The target is a DUF1801 domain-containing protein from Burkholderiales.

Target sequence: MPATYAAIKRAVIDVVDDFASKDDVVDNYKPSGGKLYDAKTKLITLYINDPVLAMMPIRFNKALRKVAGSGWKNVGSLDLMKKKTIGDLIKLACSAAKVTVSAGEPT

Starting nanobody, numbered sequentially: QVQLQESGGGLVQPGGSLRLSCAASGTDIRRRLMGWYRQAPGKERELVASITKSRITYYAESVEGRFTISRDNVKNTLYLQMNSLKPEDTAMYYCRDIHRGSWGQGTQVTVSS

Backbone model:
Amino acid sequence: MPATYAAIKRAVIDVVDDFASKDDVVDNYKPSGGKLYDAKTKLITLYINDPVLAMMPIRFNKALRKVAGSGWKNVGSLDLMKKKTIGDLIKLACSAAKVTVSAGEPT
Amino acid sequence: QVQLQESGGGLVQPGGSLRLSCAASGTDIRRRLMGWYRQAPGKERELVASITKSRITYYAESVEGRFTISRDNVKNTLYLQMNSLKPEDTAMYYCRDIHRGSWGQGTQVTVSS
């Protein structure tokens, strides 16, 4: 089965939640009606800066390999550093999984 | 008023082992990205190891395979097991909630023949 945007998004959100200053990102990620987080959320507001992103590859690759399948190519610290939003991480993961993002799929 | 108290440092010979402890109060370390840093004289503090909320660990290349970070959720205590110690591991060791800026007093590890 090919990877989907929804599965990749959920895996990225799980990784972000594991590294964030708060533990409520999964439960408060977009749906509508006052939720705090979405693809435009800046990682720095979750205290995920470049040093934290540099720690992320092991967890990120483990999570994404699970949903992207055997064709997943690991990303490294340099791929993750300088990313600014949750959407940037989703876009990176979709690109690495060769998943095309549709117009209604925020990144 | 988060308080982190490091202990367990000391003088050891090369090849020896030490276990560092970091007793935390005012925070639940299960919900934090926690880490150990070290600072040798004349050098910058460097991250040695970290552990995520889900217990995913990260290690600096210089300590990979020799050091193990862990935590005891009941005691609210972070550990660093240091094996196969080398003179270059000599430093002041600090535990830290990586997202917070406060540093404790640290615990000295000296590896010397």
């Amino acid at each position: 089965m090919p990877a989907t945007y929804a599965a990749i998004k959920r895996a990225v959100i799980d990784v972000v939640d594991d590294f964030a200053s708060k533990d409520d990102v999964v439960d408060n990620y977009k749906p509508s009606g006052g939720k705090l987080y979405d693809a435009k959320t800046k990682l720095i507001t979750l205290y995920i800066n470049d040093p934290v992103l540099a720690m992320m590859p092991i967890r990120f690759n483990k999570a994404l390999r699970k949903v992207a399948g055997s064709g997943w190519k690991n990303v490294g610290s340099l791929d993750l550093m300088k990313k600014k939003t949750i959407g940037d991480l989703i876009k990176l993961a979709c690109s690495a999984a060769k998943v095309t993002v549709s117009a209604g799929e925020p990144t | 008023q988060v308080q982190l108290q490091e202990s367990g440092g000391g003088l050891v010979q090369p090849g020896g082992s030490l276990r560092l402890s970091c007793a935390a109060s005012g925070t639940d370390i299960r919900r934090r990205l926690m880490g150990w840093y070290r600072q040798a004289p004349g050098k910058e503090r460097e991250l040695v190891a970290s552990i995520t909320k889900s217990r995913i660990t990260y290690y600096a290349e210089s300590v990979e395979g020799r050091f193990t970070i862990s935590r005891d959720n009941v005691k609210n205590t972070l550990y660093l097991q240091m094996n196969s110690l080398k003179p270059e591991d000599t430093a002041m060791y600090y535990c830290r909630d990586i997202h917070r800026g406060s540093w404790g007093q640290g615990t000295q590890v000296t590896v010397s023949s």

All structures and binding outcomes here come from computed predictions, not measurements.

The first variant is L33V/K53Y. The binder's Leu33 in CDR1 rests on target Phe19 and Val52, while Lys53 in CDR2 hydrogen-bonds to the target backbone at Asp17, Ala20 and Lys22. The calculation strongly disfavors the pair. No reliable pose emerges, so any explanation, such as losing the lysine's anchoring bonds, is tentative.

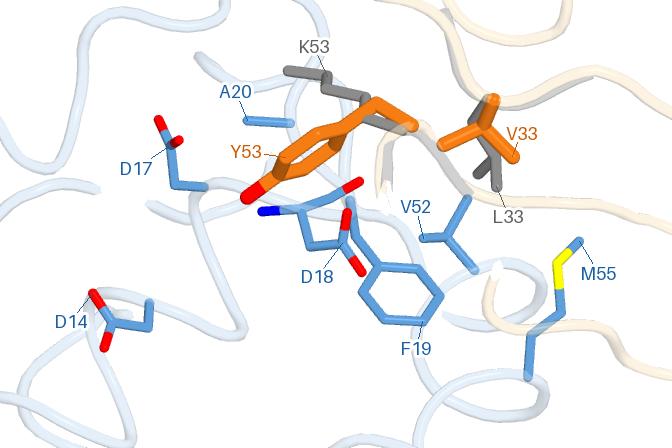
K53Y/L33V overlaid on the earlier pose near target Asp18, Phe19 and Val52, with old side chains gray, new ones orange and target residues blue. In every panel, a dashed line is a polar contact in that particular model; the text counts only contacts that most of the models share.

R32I/K53Y/S54A replaces that same lysine, along with Arg32, which bonds to the backbone of target Ser21, and Ser54, which bonds to target Asp18. This is heavily disfavored. The binder shifts: Ile32 meets target Asp23, Tyr53 bonds to Asp17, and Ala54 has no steady partner. Binder Thr52 also lets go of Asp18, so neglecting that carboxylate is a plausible cost.

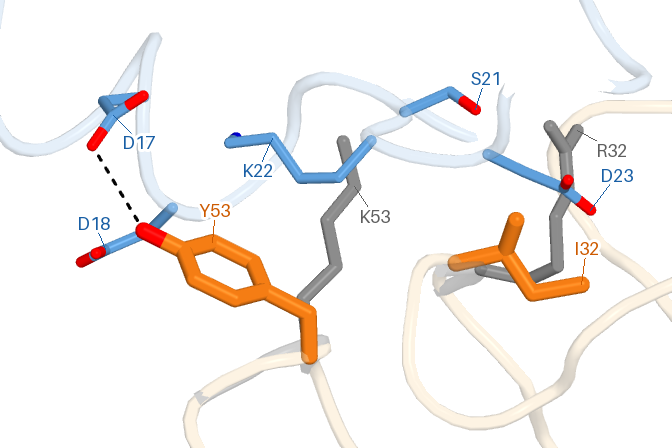
K53Y/R32I near target Asp17, Lys22 and Asp23, with the old binder overlaid on the new pose.

R32H/I56F/H99N edits every CDR. Arg32 holds the backbone of target Ser21, Ile56 touches target Arg59, and His99 bonds to the backbones of target Phe19 and Tyr47. The calculation favors it, and it becomes the working design. His32 bonds to and lies against Ser21, Asn99 keeps the histidine's backbone bonds, and Phe56 spreads across target Ile58, Arg59 and Lys62. Covering more helix while preserving polar anchors may explain the gain, though no edit is isolated.

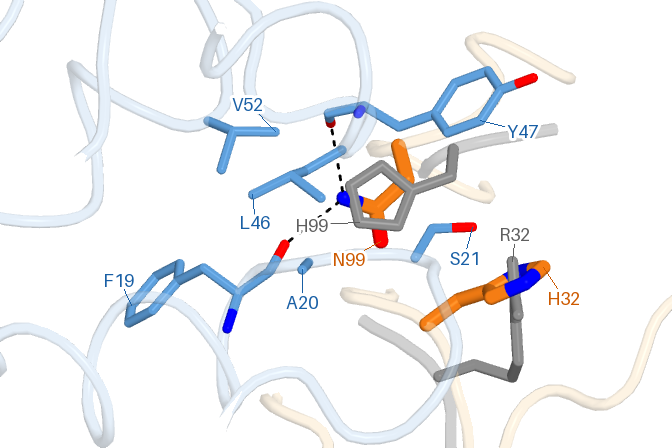
H99N/R32H beside target Phe19, Ser21 and Tyr47.

L33V/K53Y now returns on this new background, where Leu33 touches target Phe19, Val52 and Met55, and Lys53 bonds to the target backbone at Asp17 and Ala20. This time the pair is favored and carried forward. Val33 keeps Phe19 and Met55, while Tyr53 leans on target Lys22 and bonds backbone to backbone with Asp18. Binder Arg31 and His32 gain bonds to target Lys22 and Asp23. A firmer CDR1 grip may compensate for the lysine, and the same edits evidently depend on their surroundings.

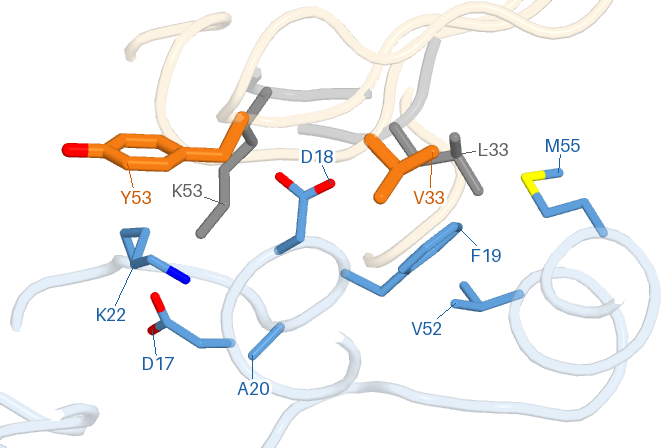
K53Y/L33V beside target Asp18, Phe19, Lys22 and Met55.

In V33Y/N99T/R100E, Val33 starts on target Phe19 and Met55, Asn99 on the backbones of target Phe19 and Tyr47, and Arg100 in a salt bridge with target Asp23. The variant is disfavored by a wide margin. In a shifted pose, Tyr33 adds target Val52, but Thr99 keeps only its backbone bond to target Asn49 and Glu100 has no steady contact. Threonine probably cannot reach where the amide did.

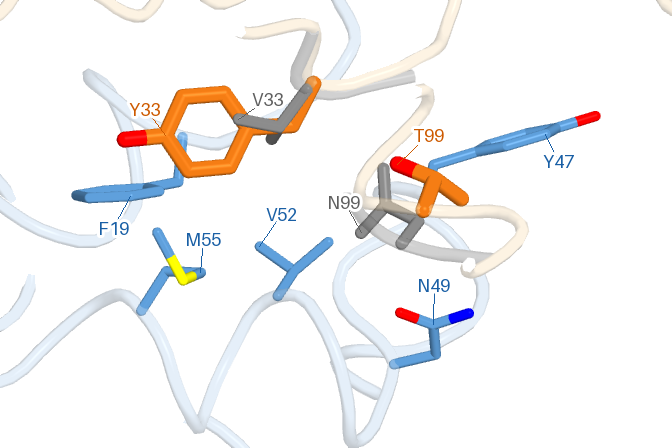
N99T/V33Y near target Phe19, Tyr47 and Met55, with the old binder overlaid on the new pose.

F56V/N99L changes the ring lying on target Ile58 and Arg59, together with the asparagine bonded to the target backbone. The calculation comes down hard against it and finds no dependable placement. Valine would cover less helix, and leucine's side chain cannot hydrogen-bond, so either could be responsible.

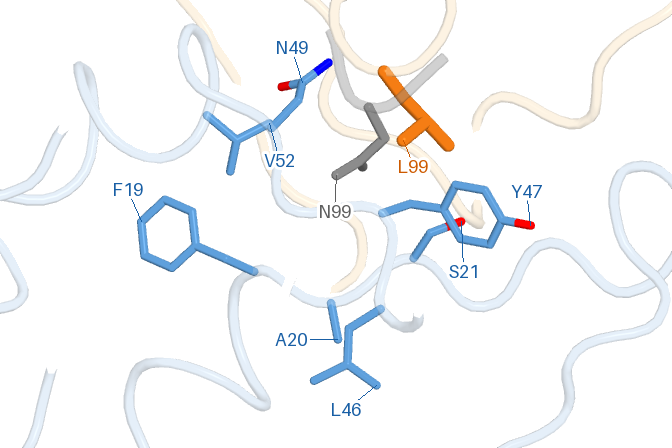
N99L amid target Phe19, Tyr47 and Asn49.

R31W/S54R/R100Q replaces Arg31, bonded to the backbone of target Lys22, Ser54, bonded to target Asp18, and Arg100, which engages target Asp23 and Tyr47. It is strongly disfavored. The binder moves, with Arg54 forming salt bridges to target Asp17 and Asp23, Trp31 bonding through its backbone to Ser21, and Gln100 left unpartnered. Binder His32 loses its bonds to Ser21 and Asp23, suggesting that new charge pairs do not make up for a displaced CDR1.

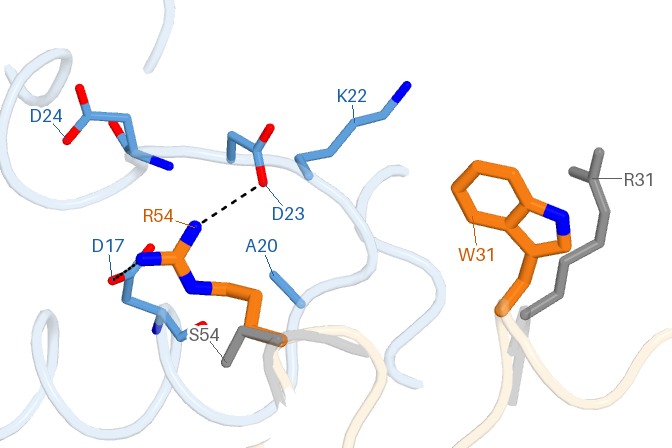
S54R/R31W near target Asp17, Lys22 and Asp23, with the old binder overlaid on the new pose.

Next comes D28I/S50G/R100L. Asp28 has no steady target contact, Ser50 only grazes target Met55, and Arg100 pairs with target Asp23 and lies on Tyr47. The calculation favors this variant, making it the working design. Leu100 stays on Tyr47, binder Arg96 gains target Pro51, and Ile28 and Gly50 remain peripheral. The salt bridge appears dispensable, perhaps because nonpolar contact with the ring suffices, but the contacts do not clearly explain the gain.

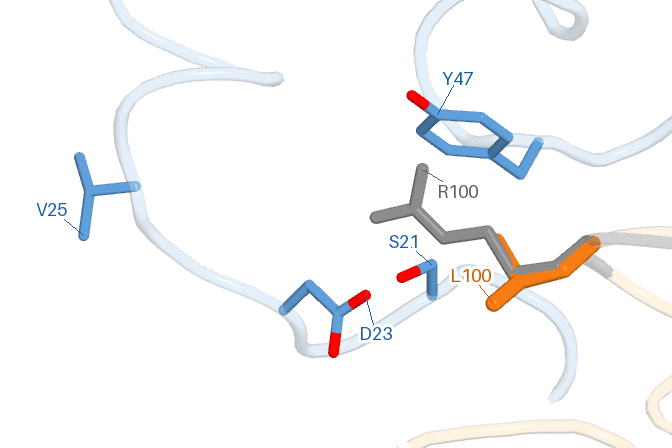
R100L beside target Asp23 and Tyr47.

F56W/Y58V/N99F alters Phe56 and Tyr58, which both touch target Ile58, plus the backbone-binding Asn99. The result is sharply disfavored. The pose slides, Trp56 touches target Asp18 and Arg59, and Val58 merely brushes Met55. Phe99 finds nonpolar contact with target Ile44, Tyr47 and Val52, which apparently cannot offset losing the amide's bonds and the cover over Ile58.

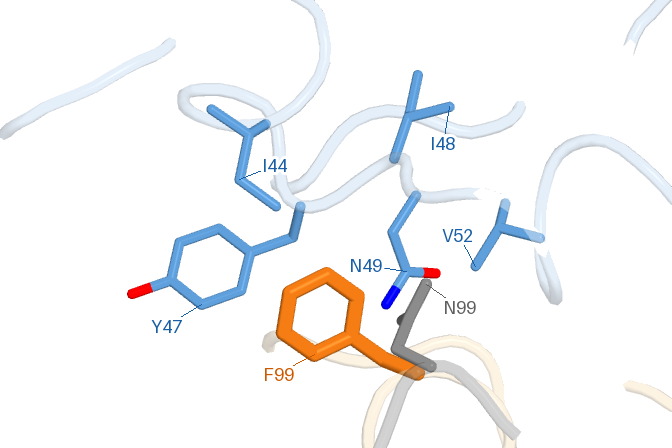
N99F near target Ile44, Tyr47 and Val52, with the old binder overlaid on the new pose.

Y58L/R96Q swaps Tyr58, on target Ile58, and Arg96, on target Pro51. It too is heavily disfavored. Leu58 reaches both Met55 and Ile58 of the target, but Gln96 loses Pro51, and the shifted binder gives up its CDR1 bonds to target Ser21 and Lys22. The original residues may help set the docking angle.

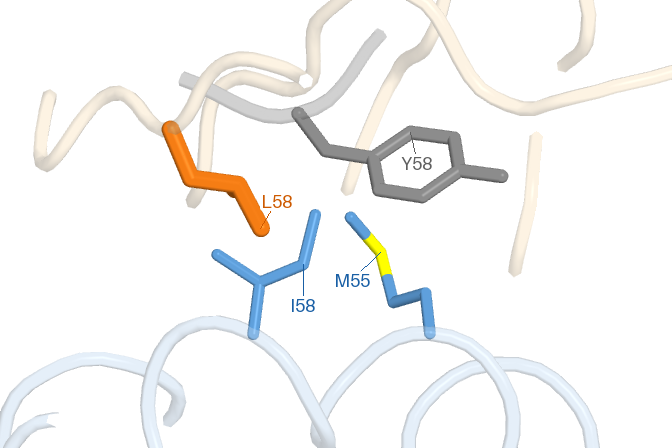
Y58L beside target Met55 and Ile58.

S54T/Y58S/N99T involves Ser54's hold on target Asp18, Tyr58's contact with target Ile58, and Asn99's bonds to the target backbone. The calculation strongly disfavors it, with no trustworthy complex to inspect. Threonine keeps the hydroxyl at 54, so the lost ring and amide are likelier suspects, although added branching could also matter.

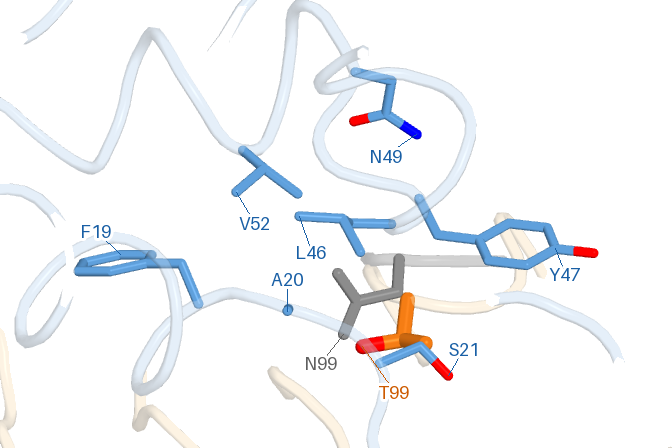
N99T overlaid on the earlier pose near target Phe19, Tyr47 and Asn49.

With H32A/T52N, the residues replaced are His32, bonded to target Ser21 and Asp23, and Thr52, which bonds to target Asp18 and touches Phe19. This is disfavored by a large margin, and the binder's position is uncertain. Alanine cannot supply the imidazole's bonds, and asparagine may not reproduce threonine's compact pairing of hydroxyl and methyl.

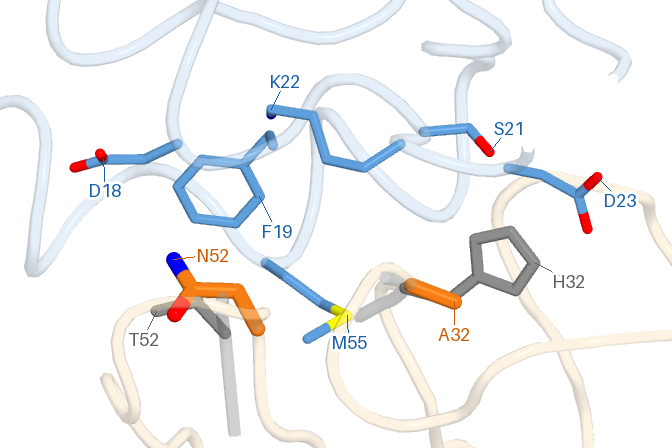
T52N/H32A near target Asp18, Phe19, Ser21 and Asp23.

Y58D/R96M/I98H edits Tyr58 on target Ile58, Arg96 on target Pro51, and Ile98 on target Pro51 and Val52. The calculation is strongly against it. The binder docks differently, with Asp58 salt-bridged to target Arg59, His98 against target Pro51, Ala54 and Met55, and Met96 without steady contact. This largely nonpolar stretch of helix probably suits the original side chains better.

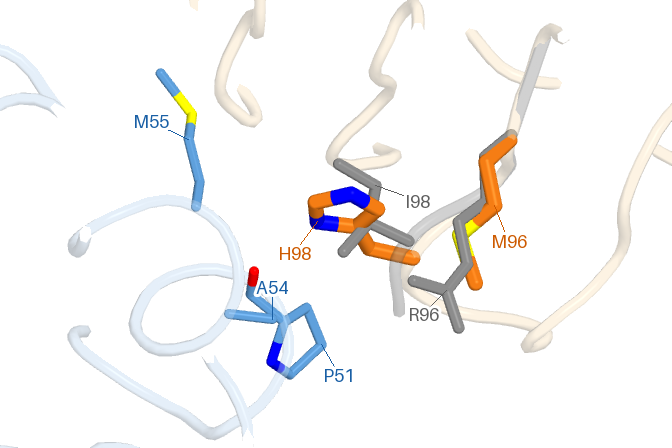
I98H/R96M near target Pro51, Ala54 and Met55, with the old binder overlaid on the new pose.

Before T52I/Y53R/L100G, Thr52 bonds to target Asp18, Tyr53 lies along target Lys22, and Leu100 covers target Tyr47. The variant is greatly disfavored. Ile52 touches target Phe19 and Met55 but cannot bond to Asp18, and Gly100 leaves Tyr47. Arg53 bonds to the target backbone, yet places positive charge near Lys22. Repulsion and the lost contacts may all contribute.

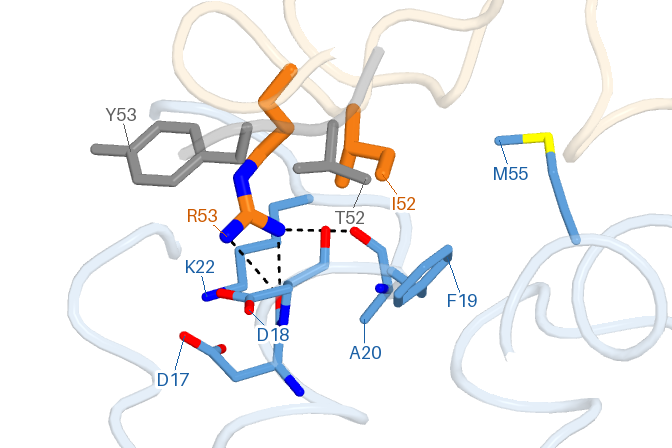
Y53R/T52I beside target Asp18, Phe19 and Lys22.

V33I/F56L changes Val33, on target Phe19 and Met55, and Phe56, on target Ile58 and Arg59. The calculation heavily disfavors the pair. Ile33 adds target Val52, but Leu56 leaves its former partners for target Asp18, and the shifted CDR1 loses its bonds to target Ser21 and Lys22. Losing the ring or crowding position 33 could tilt the binder.

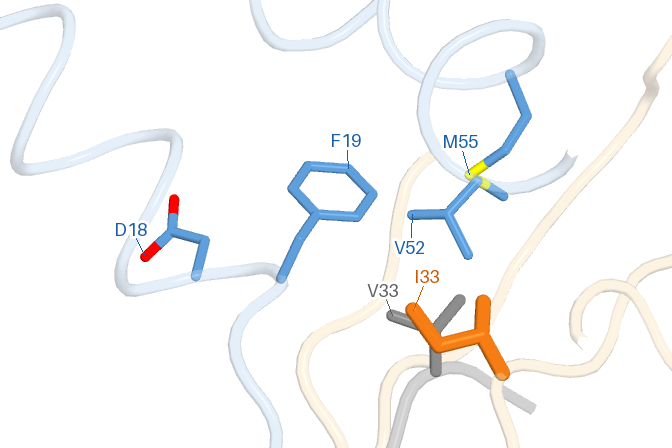
V33I amid target Phe19, Val52 and Met55.

R31M/F56Q/N99L replaces Arg31 at target Lys22, Phe56 at target Ile58 and Arg59, and Asn99 at the backbones of target Phe19 and Tyr47. It is strongly disfavored and yields no convincing pose. With every CDR disturbed, the cause cannot be assigned, though leucine again removes the hydrogen-bonding side chain at 99.

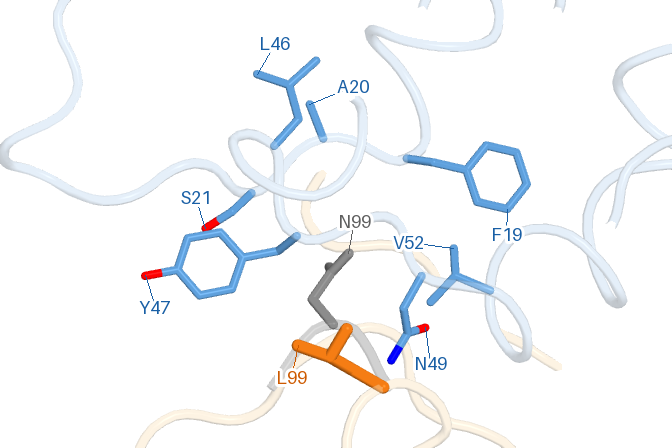
N99L near target Phe19, Ser21 and Tyr47.

In R31Q/I51Y, Arg31 starts against target Lys22, joined backbone to backbone, while Ile51 has only marginal contact with target Met55. The calculation disfavors this by a wide margin, leaving the pose unresolved. Glutamine could in principle keep the backbone bond, so the contacts explain little. A bulky tyrosine might distort the base of CDR2.

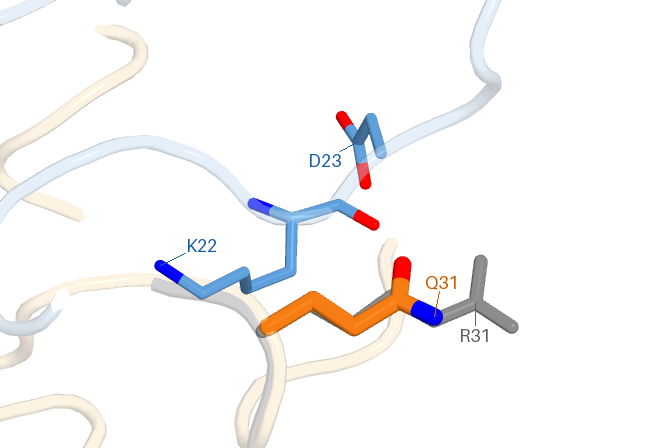
R31Q overlaid on the earlier pose beside target Lys22 and Asp23.

R31M/H32Q/G50I changes Arg31 on target Lys22, His32 on target Ser21 and Asp23, and Gly50, which skims target Met55. It is sharply disfavored. Met31 has no steady partner, Gln32 bonds to the backbone of target Ala20 instead, and Ile50 presses on Met55 while binder Val33 loses it. A looser CDR1 and crowding near Met55 are plausible causes.

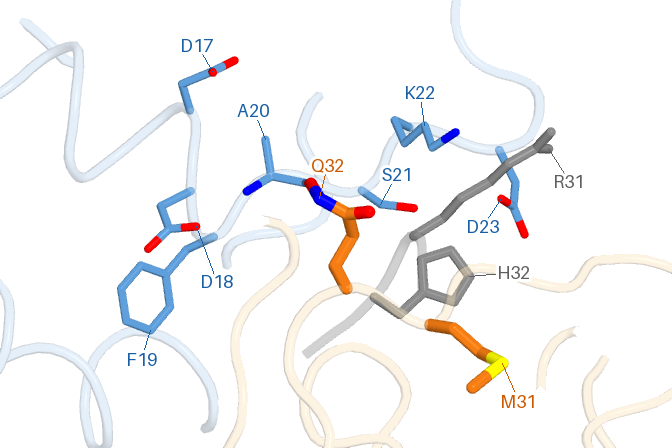
H32Q/R31M near target Ala20, Ser21, Lys22 and Asp23.

The best design overall combines R32H/I56F/H99N, L33V/K53Y and D28I/S50G/R100L. The calculation favors it strongly over the start and predicts its interface with confidence.

Final sequence: QVQLQESGGGLVQPGGSLRLSCAASGTIIRRHVMGWYRQAPGKERELVAGITYSRFTYYAESVEGRFTISRDNVKNTLYLQMNSLKPEDTAMYYCRDINLGSWGQGTQVTVSS

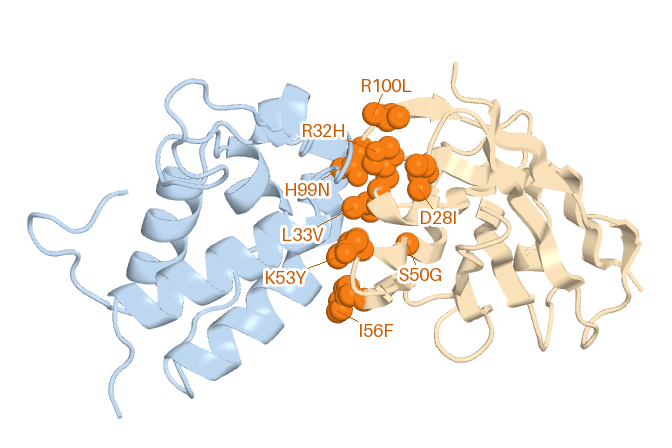
The whole final complex, with the target pale blue, the binder pale orange and side chains that differ from the start as orange spheres.

For this target, the predictions favor precise hydrogen bonding beside well-fitted nonpolar contact, although edits came in groups and individual preferences remain inferences. On the polar side, they favor small hydroxyl residues at binder positions 52 and 54 for target Asp18, Arg31 and Tyr53 along target Lys22, and His32 between target Ser21 and Asp23. Position 99 suits a compact hydrogen-bonding residue such as asparagine, reaching the backbones of target Phe19 and Tyr47.

On the nonpolar side, they favor binder Val33 against target Phe19 and Met55, with framework Leu47 also on Met55, and aromatic Phe56 and Tyr58 over target Ile58, the former extending to Arg59. In CDR3, Arg96 and Ile98 cover target Pro51, and Leu100 rests on target Tyr47.

The predictions argue against variants that swap these polar anchors for hydrophobic bulk, give up the rings at 56 and 58, or enlarge residues 50 and 51. New salt bridges offer no predicted benefit in the variants that also push the binder out of position.